# Side-chain edits in a minibinder against an SCP2 domain-containing protein

The target was an SCP2 domain-containing protein from a Euryarchaeota archaeon, possibly a single domain of it: MPVINYEVSAIDARKFTKMGEAIRNVQINHNSTVSNIVETSSDKVDVEWRFTVNYSGVGLIKIEGHILFQGDAVSISKQWASEHKMPDEMAGEIHRAVMNNCIPQAVLLARDLRIPPPIPMPQINIKGSVKKDEKAGYGVEFA

The starting design was an 85-residue minibinder: SEKEIIKKLLKIFKNLLERAENNPGESDKILREIALLFVEYFGKLPFASKKVKEKYDKAEWPPDPYEEILIQFIKLVIEVLEELQ

Here is the predicted structure of the unmutated complex.
Amino acid sequence: MPVINYEVSAIDARKFTKMGEAIRNVQINHNSTVSNIVETSSDKVDVEWRFTVNYSGVGLIKIEGHILFQGDAVSISKQWASEHKMPDEMAGEIHRAVMNNCIPQAVLLARDLRIPPPIPMPQINIKGSVKKDEKAGYGVEFA
Amino acid sequence: SEKEIIKKLLKIFKNLLERAENNPGESDKILREIALLFVEYFGKLPFASKKVKEKYDKAEWPPDPYEEILIQFIKLVIEVLEELQ
């Protein structure tokens, strides 16, 4: 398993509406990104990631942390430094690890804030989006 | 198959609805169960029509108590699953 370790370093969760207000017309979207990749050994890199749930104008949940990833650290670090990219298979592995660990936690944070569970229904209507340059929550590539 | 997953999730969510309505003290446990179901099945469901998304977006969420928010959420998931069936 190329993901060796997973750690949370920061949690920020906020509600923007007033107590007692009904919540209407809220879109709930989650996204994961990578902000940095650093070689830790010849066969391991540290991946700094961020998971965000955006409740359009109602609230925000942000979880940040690190993943220790096993791979060709020199090649991965070089690609990150020069292109701010990582191999597609690695990006998928990071995304899956972030989602699997962050969704349960975000659900509980939403409970504490009295906002709807943060999982958008699997009914993403992308009719207005012809192409994705970067797939939110899947192909994580950031400067 | 997607049809088998939808049928399975419908049975599970109808049971969760009964538990949530009859046992307000279990809301935290139920919410954790829902989170795990989404992790397990999120990528395996057909994604929704515009009609389904509009229904979700137009939902009103009661401000209190959280048990009511949870019940509303479970009902909405059941409606979506029935439309995907």
């Amino acid at each position: 398993m190329p993901v060796i370790n997973y750690e949370v370093s920061a949690i920020d969760a906020r509600k923007f509406t007033k107590m007692g207000e009904a919540i209407r017309n809220v879109q709930i979207n989650h996204n994961s990104t990578v902000s940095n990749i650093v070689e830790t050994s010849s066969d391991k890199v540290d991946v700094e990631w961020r998971f965000t749930v955006n409740y359009s104008g109602v609230g925000l949940i942000k979880i940040e942390g690190h993943i220790l990833f096993q791979g060709d650290a020199v090649s991965i670090s070089k690609q990150w430094a020069s292109e701010h990219k990582m191999p597609d298979e690695m990006a998928g592995e990071i995304h899956r690890a972030v989602m699997n660990n962050c969704i349960p936690q975000a659900v509980l944070l939403a409970r504490d804030l009295r906002i709807p569970p943060p999982i958008p229904m699997p009914q993403i209507n992308i009719k207005g989006s012809v192409k994705k340059d970067e797939k939110a929550g899947y192909g994580v590539e950031f400067a | 198959s997607e049809k088998e997953i939808i049928k399975k999730l419908l049975k599970i969510f109808k049971n969760l609805l009964e538990r949530a309505e009859n046992n307000p003290g279990e809301s935290d446990k139920i919410l954790r169960e829902i989170a795990l179901l989404f992790v397990e099945y999120f990528g395996k469901l057909p994604f929704a029509s515009k009609k389904v998304k509009e229904k979700y977006d137009k939902a009103e969420w009661p401000p209190d108590p959280y048990e009511e928010i949870l019940i509303q959420f479970i009902k909405l998931v059941i409606e979506v699953l029935e439309e995907l069936q």

The site combined a helical face of the target (M99 to R111), a proline-rich loop (R114 to I124) and a loop running into a strand (G20 to N29). Binder helix 2 lay along the helical face, helix 3 and the following loop met the loop and strand, and helix 4 sat near target R114 and P117. All structures and binding effects described here were computed, and none was measured.

## Binder helices 3 and 4 and the loop between them

Adding F47->Y and Y66->L to the starting design was predicted to make binding much weaker. Binder F47 had made no lasting contact, whereas Y66 had rested against target R111 and R114. The mutant could not be placed reliably on the target. Losing the ring beside those arginines was a plausible cause, but the two edits were not separated.

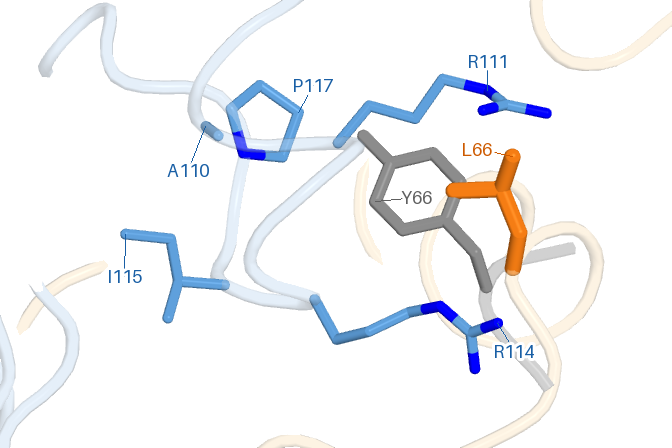
Y66->L, laid onto the earlier pose near target R111 and R114, with the old side chain gray, the new one orange and target residues blue. These views use one predicted model apiece and draw its polar contacts as dashes; the description keeps to bonds found in a majority of the models.

For the D57->E mutant, binding was expected to be stronger than that of the starting design. Like the aspartate, the glutamate lay against target Q27, but it also formed a hydrogen bond to the backbone of target I28. Its extra methylene probably brought the carboxylate within reach of the strand. The edit was carried forward.

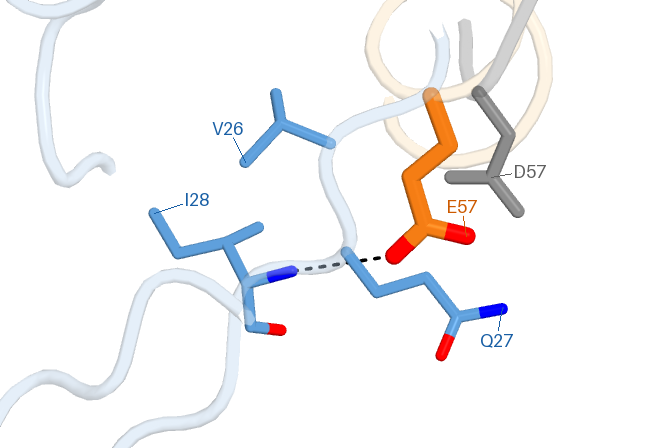
D57->E beside target V26, Q27 and I28.

The pair E57->I and W61->V was likely to be highly detrimental to binding, relative to the best design so far. No dependable pose emerged. Isoleucine could not offer glutamate's side-chain hydrogen bond, and valine was far smaller than the tryptophan that had covered target I23 and P116, so either edit could have been responsible.

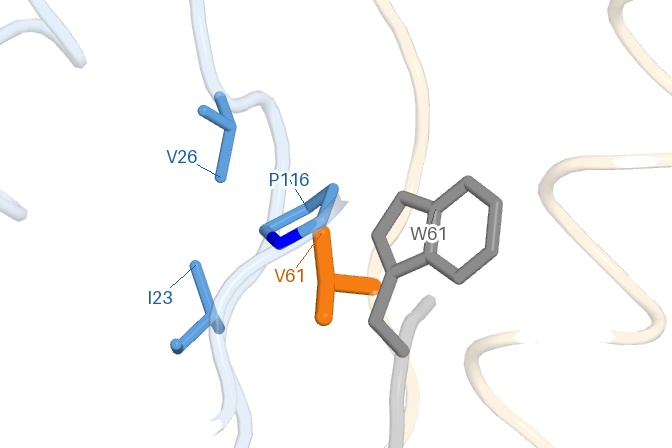
W61->V near target I23, V26 and P116.

## Binder helix 2 and the surrounding contacts

With V39->Y, K53->V and F73->L, the model indicated severely impaired binding. The tyrosine kept valine's contact with target I103 and added R96, M99 and N100. Binder position 53 moved from target M121 to P120, while L73 retained target P117 and I119. Elsewhere, binder E57 lost its hydrogen bond and W61 stopped packing against target I23, so wider contact on one side may have come at the expense of the other.

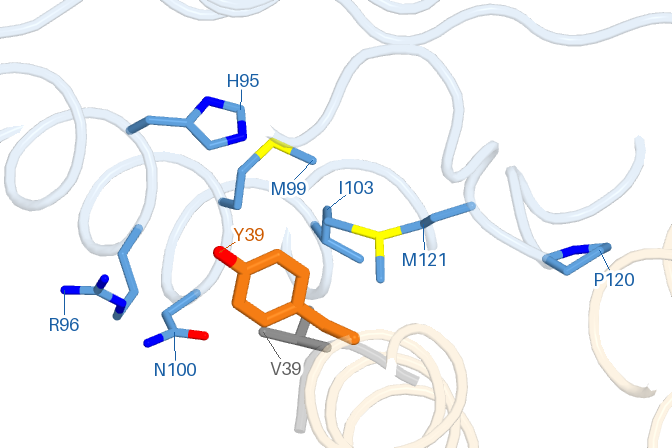
V39->Y among target R96, M99, N100 and I103.

The mutant carrying R32->S, E57->P and E67->L showed a predicted loss in affinity, and it adopted a different pose. Binder R32 had leaned on target L108, whereas the serine met P104. Proline, which lacks a polar side chain and tends to disrupt helices, held neither of E57's contacts. Position 67 had no stable contact before or after.

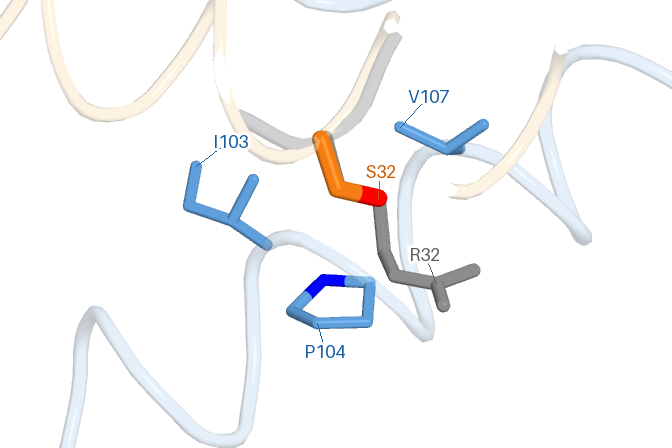
R32->S near target I103, P104 and V107, with the old binder laid onto the new pose.

The affinity of the mutant with G43->P, L45->Y and I69->K was estimated to be higher than that of the best design so far. Binder I69 had only grazed the proline-rich loop, but the lysine hydrogen-bonded to the backbone of target R114 and lay against I115. A long, amine-tipped side chain is well suited to reaching an exposed carbonyl. Neither P43 nor Y45 held a contact, which made K69 the most plausible contributor, although it was not isolated. All three edits were retained.

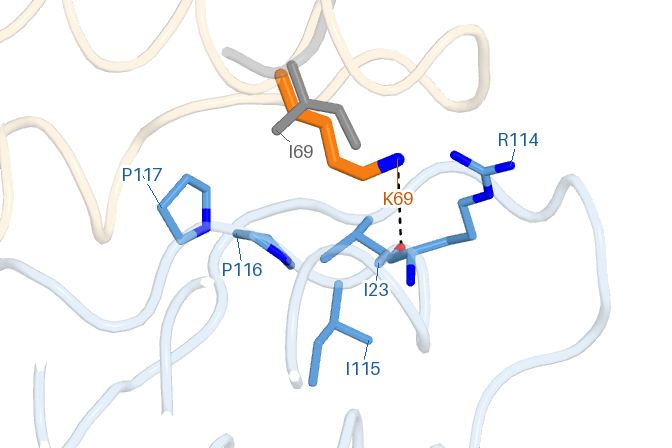
I69->K beside target R114, I115 and P116.

## Position 56 and the contacts on either side

Introducing Y56->L was predicted to weaken binding. The tyrosine had touched target V26, I28, P116, P117 and P120 and hydrogen-bonded to the P117 backbone, thereby spanning two segments of the site. In a shifted pose, leucine gained target I119 but gave up V26, P120 and the hydrogen bond. Hydrophobic character alone seemed insufficient here.

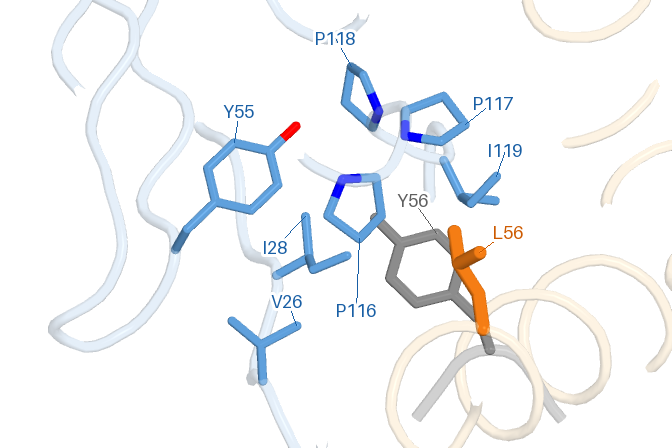
Y56->L among target V26, I28, P116, P117 and I119.

For R32->G with V39->A, the expectation was much weaker binding than in the best design so far. Glycine lost the contact with target L108, and alanine exchanged target N100 and I103 for P104 as the pose shifted. Both edits removed bulk from the contacting face of helix 2, and glycine may also have destabilized the helix.

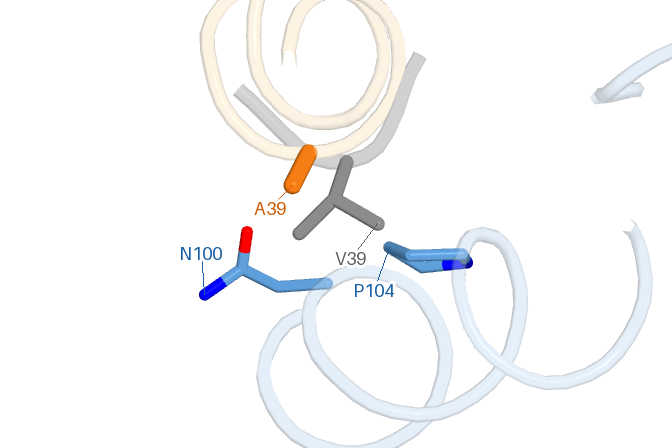
V39->A near target N100 and P104, with the old binder laid onto the new pose.

Together, K58->E and A59->G were likely to harm binding greatly. Binder position 58 only brushed target N25 with either side chain. A59, however, had formed a backbone-to-backbone hydrogen bond with N25, which glycine did not keep. Binder E57 acquired such a bond instead, suggesting that a more flexible loop had rearranged, though the charge reversal could also have mattered.

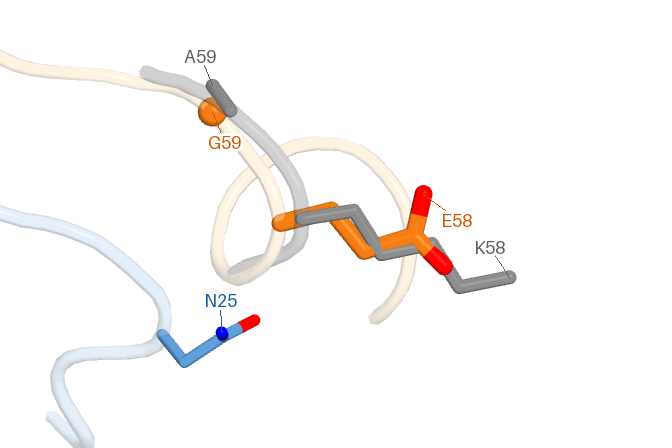
K58->E and A59->G beside target N25.

Modelling of Y56->N pointed to strongly impaired binding. Asparagine preserved a hydrogen bond to the backbone of target P117 but none of the tyrosine's packing. Since leucine had kept some packing and fared less badly, filling this space was probably more important than the hydrogen bond alone.

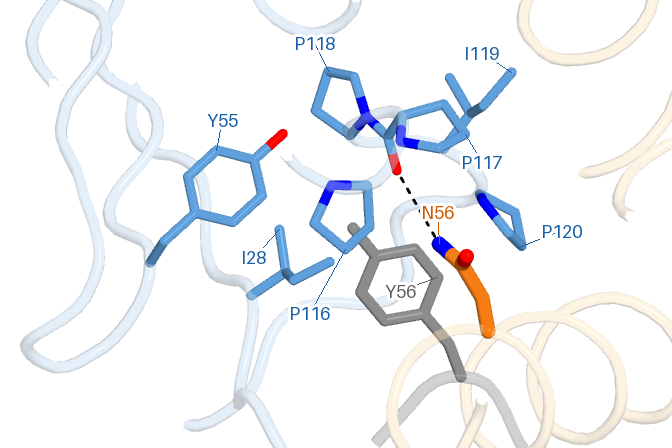
Y56->N near target I28, P116, P117 and P120.

Combining L36->R, Y56->K and D64->L brought a large predicted loss in affinity. Arginine gave up leucine's contact with target P104, and binder position 64 remained at the fringe of target R114. The lysine touched target I28 and P116 and hydrogen-bonded to the backbones of P117 and I119, but no longer packed against V26, P117 or P120. This was consistent with a need for the ring, although the other edits confounded the comparison.

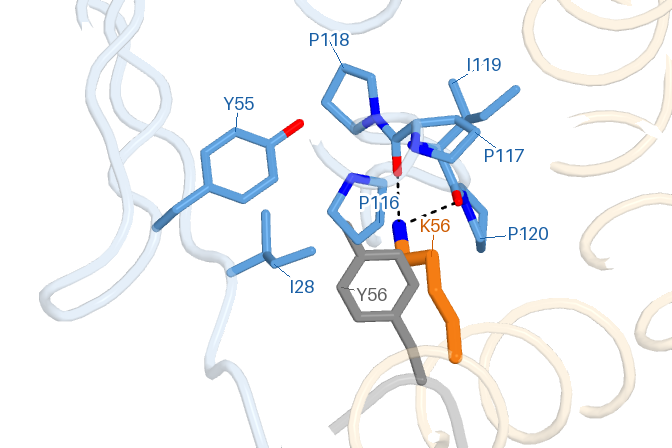
Y56->K near target I28, P116, P117 and I119.

## The target's helical face and the edges of the site

With F38->L and P63->A, the estimated affinity exceeded that of the best design so far. Binder F38 had contacted target I119 and M121, whereas the smaller leucine sat against P120. Alanine kept proline's contact with target G20 and added E21. Binder K53 and Y56 now reached target I119, perhaps because the phenyl ring had vacated space. Both edits were carried forward, their separate contributions unknown.

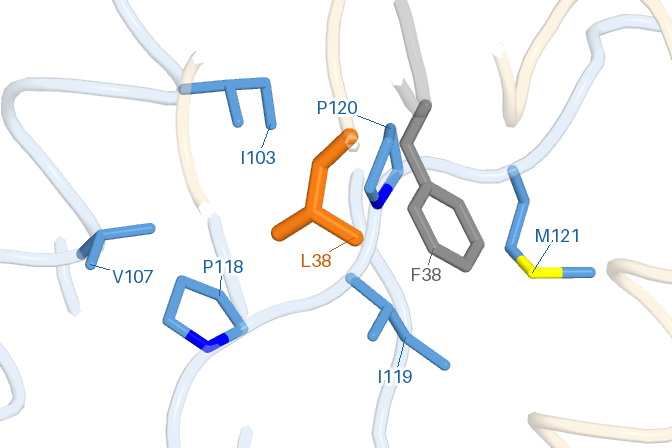
F38->L beside target I119, P120 and M121.

Adding Y66->D was expected to make binding far weaker. The aspartate formed a salt bridge with target R111, but lost the tyrosine's packing against R114 and I115 and its hydrogen bond to the I115 backbone. Binder A35 also parted from target P104 and V107. An exposed charge pair apparently could not replace a ring lying along the arginines with a hydroxyl able to reach the backbone.

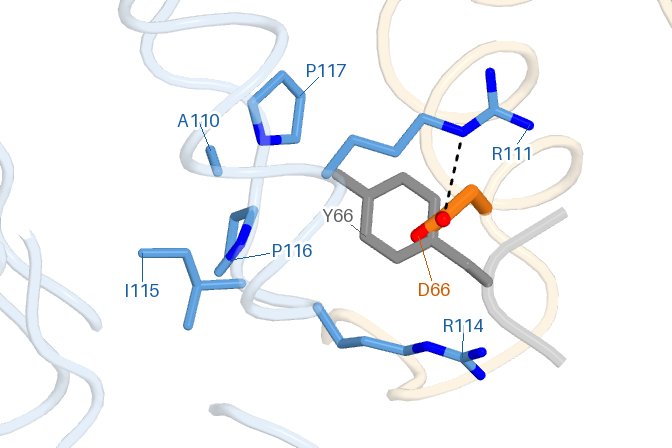
Y66->D near target R111, R114 and I115.

The L31->I mutant was predicted to bind more weakly than the best design so far. Leucine had touched target V107 and R111, and isoleucine kept only R111, while binder Y66 stopped packing against target I115. Because the two residues are isomers, the likely cause was shape, with isoleucine branching closer to the backbone.

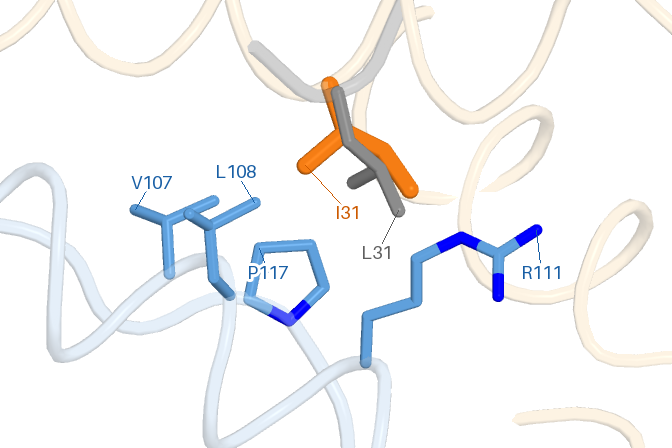
L31->I near target V107, L108 and R111.

The combination of A35->I, E60->W and Y66->W was likely to be very detrimental to binding, and no reliable pose was obtained. Binder A35 had fitted against target P104 and V107, E60 against R24, and Y66 against R111, R114 and I115. Each edit enlarged a contacting residue, so crowding was possible, but no contacts were available to confirm it.

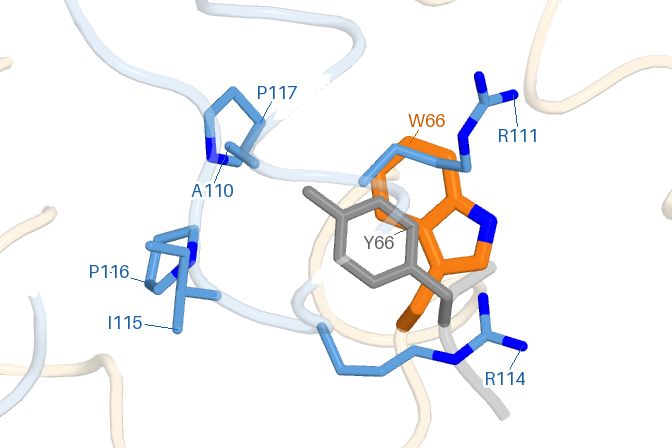
Y66->W, laid onto the earlier pose near target R111, R114 and I115.

For P46->F with E57->Q, the calculations gave greatly impaired binding. The pose shifted, and phenylalanine did not keep proline's contact with target P122. Glutamine lost target Q27 and the hydrogen bond to I28, and merely skimmed P122. The glutamate's charge may have mattered as well as its length, but the edit at position 46 could equally have moved the binder.

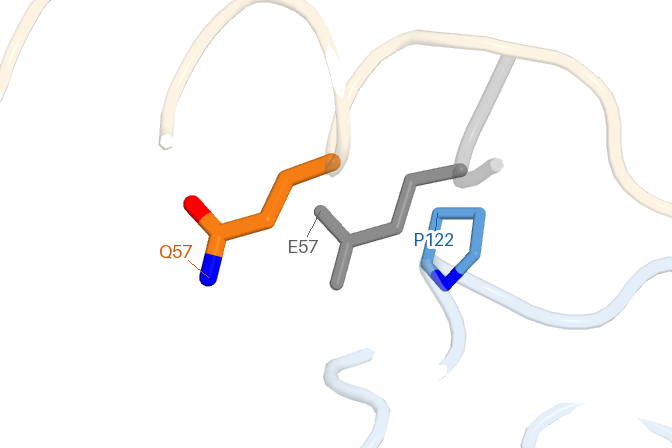
E57->Q near target P122, with the old binder laid onto the new pose.

The mutant with D28->L and P43->H suffered a large computed loss in affinity and took a different pose. Leucine lay against target L108 and R111 but could not form aspartate's salt bridge with R111. Binder P43 had lightly touched target P122, and histidine made no lasting contact. The salt bridge may have helped to orient helix 2, though its loss was not tested alone.

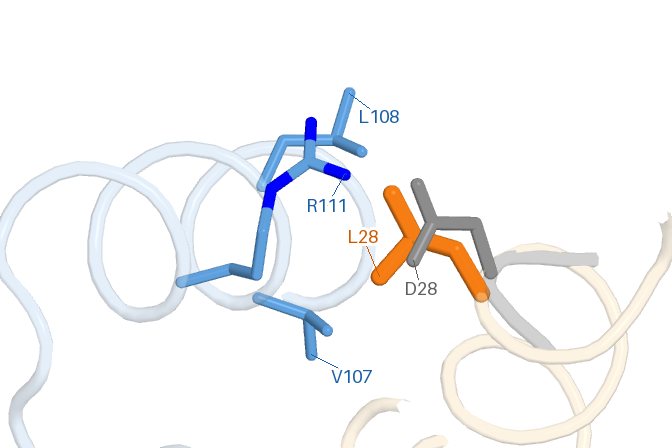
D28->L near target V107, L108 and R111, with the old binder laid onto the new pose.

## What the target asks of a binder

The best design overall carried F38->L, G43->P, L45->Y, D57->E, P63->A and I69->K: SEKEIIKKLLKIFKNLLERAENNPGESDKILREIALLLVEYFPKYPFASKKVKEKYEKAEWPADPYEEKLIQFIKLVIEVLEELQ

Its interface was modelled with confidence, and it was predicted to bind far better than the starting design.

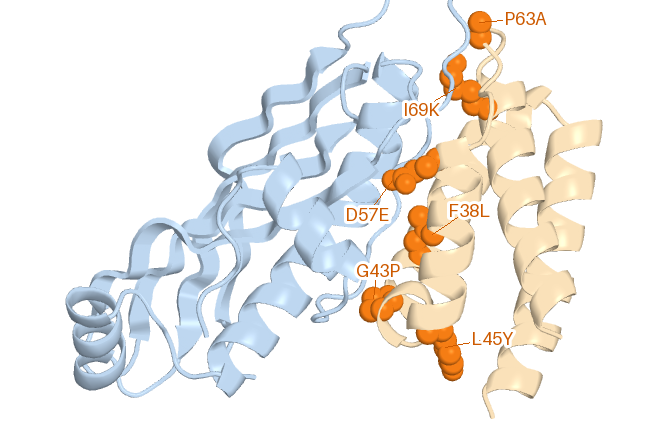
The final complex, with the target pale blue, the binder pale orange and side chains that differ from the start shown as orange spheres.

The predictions favored a binder that combined close packing with hydrogen bonds to the target's backbone. Single edits gave the clearest evidence, supporting tyrosine at binder position 56 between the strand and the proline-rich loop, glutamate at 57 to reach the target I28 backbone, tyrosine at 66 along target R111, R114 and I115, and leucine at 31 against target V107.

Support for other positions came only from grouped edits. On helix 2, the favored arrangement had D28 paired with target R111, R32 against target L108, and small or medium hydrophobic residues at 35, 38 and 39. Binder A59 and W61 made backbone hydrogen bonds with target N25 and I23, and K69 reached the backbone of target R114.

The predictions argued against replacing either tyrosine with a smaller side chain, even one offering a hydrogen bond or salt bridge. Less directly, they disfavored glycine at 32 or 59, bulky residues at 35 or 39, and the loss of glutamate at 57.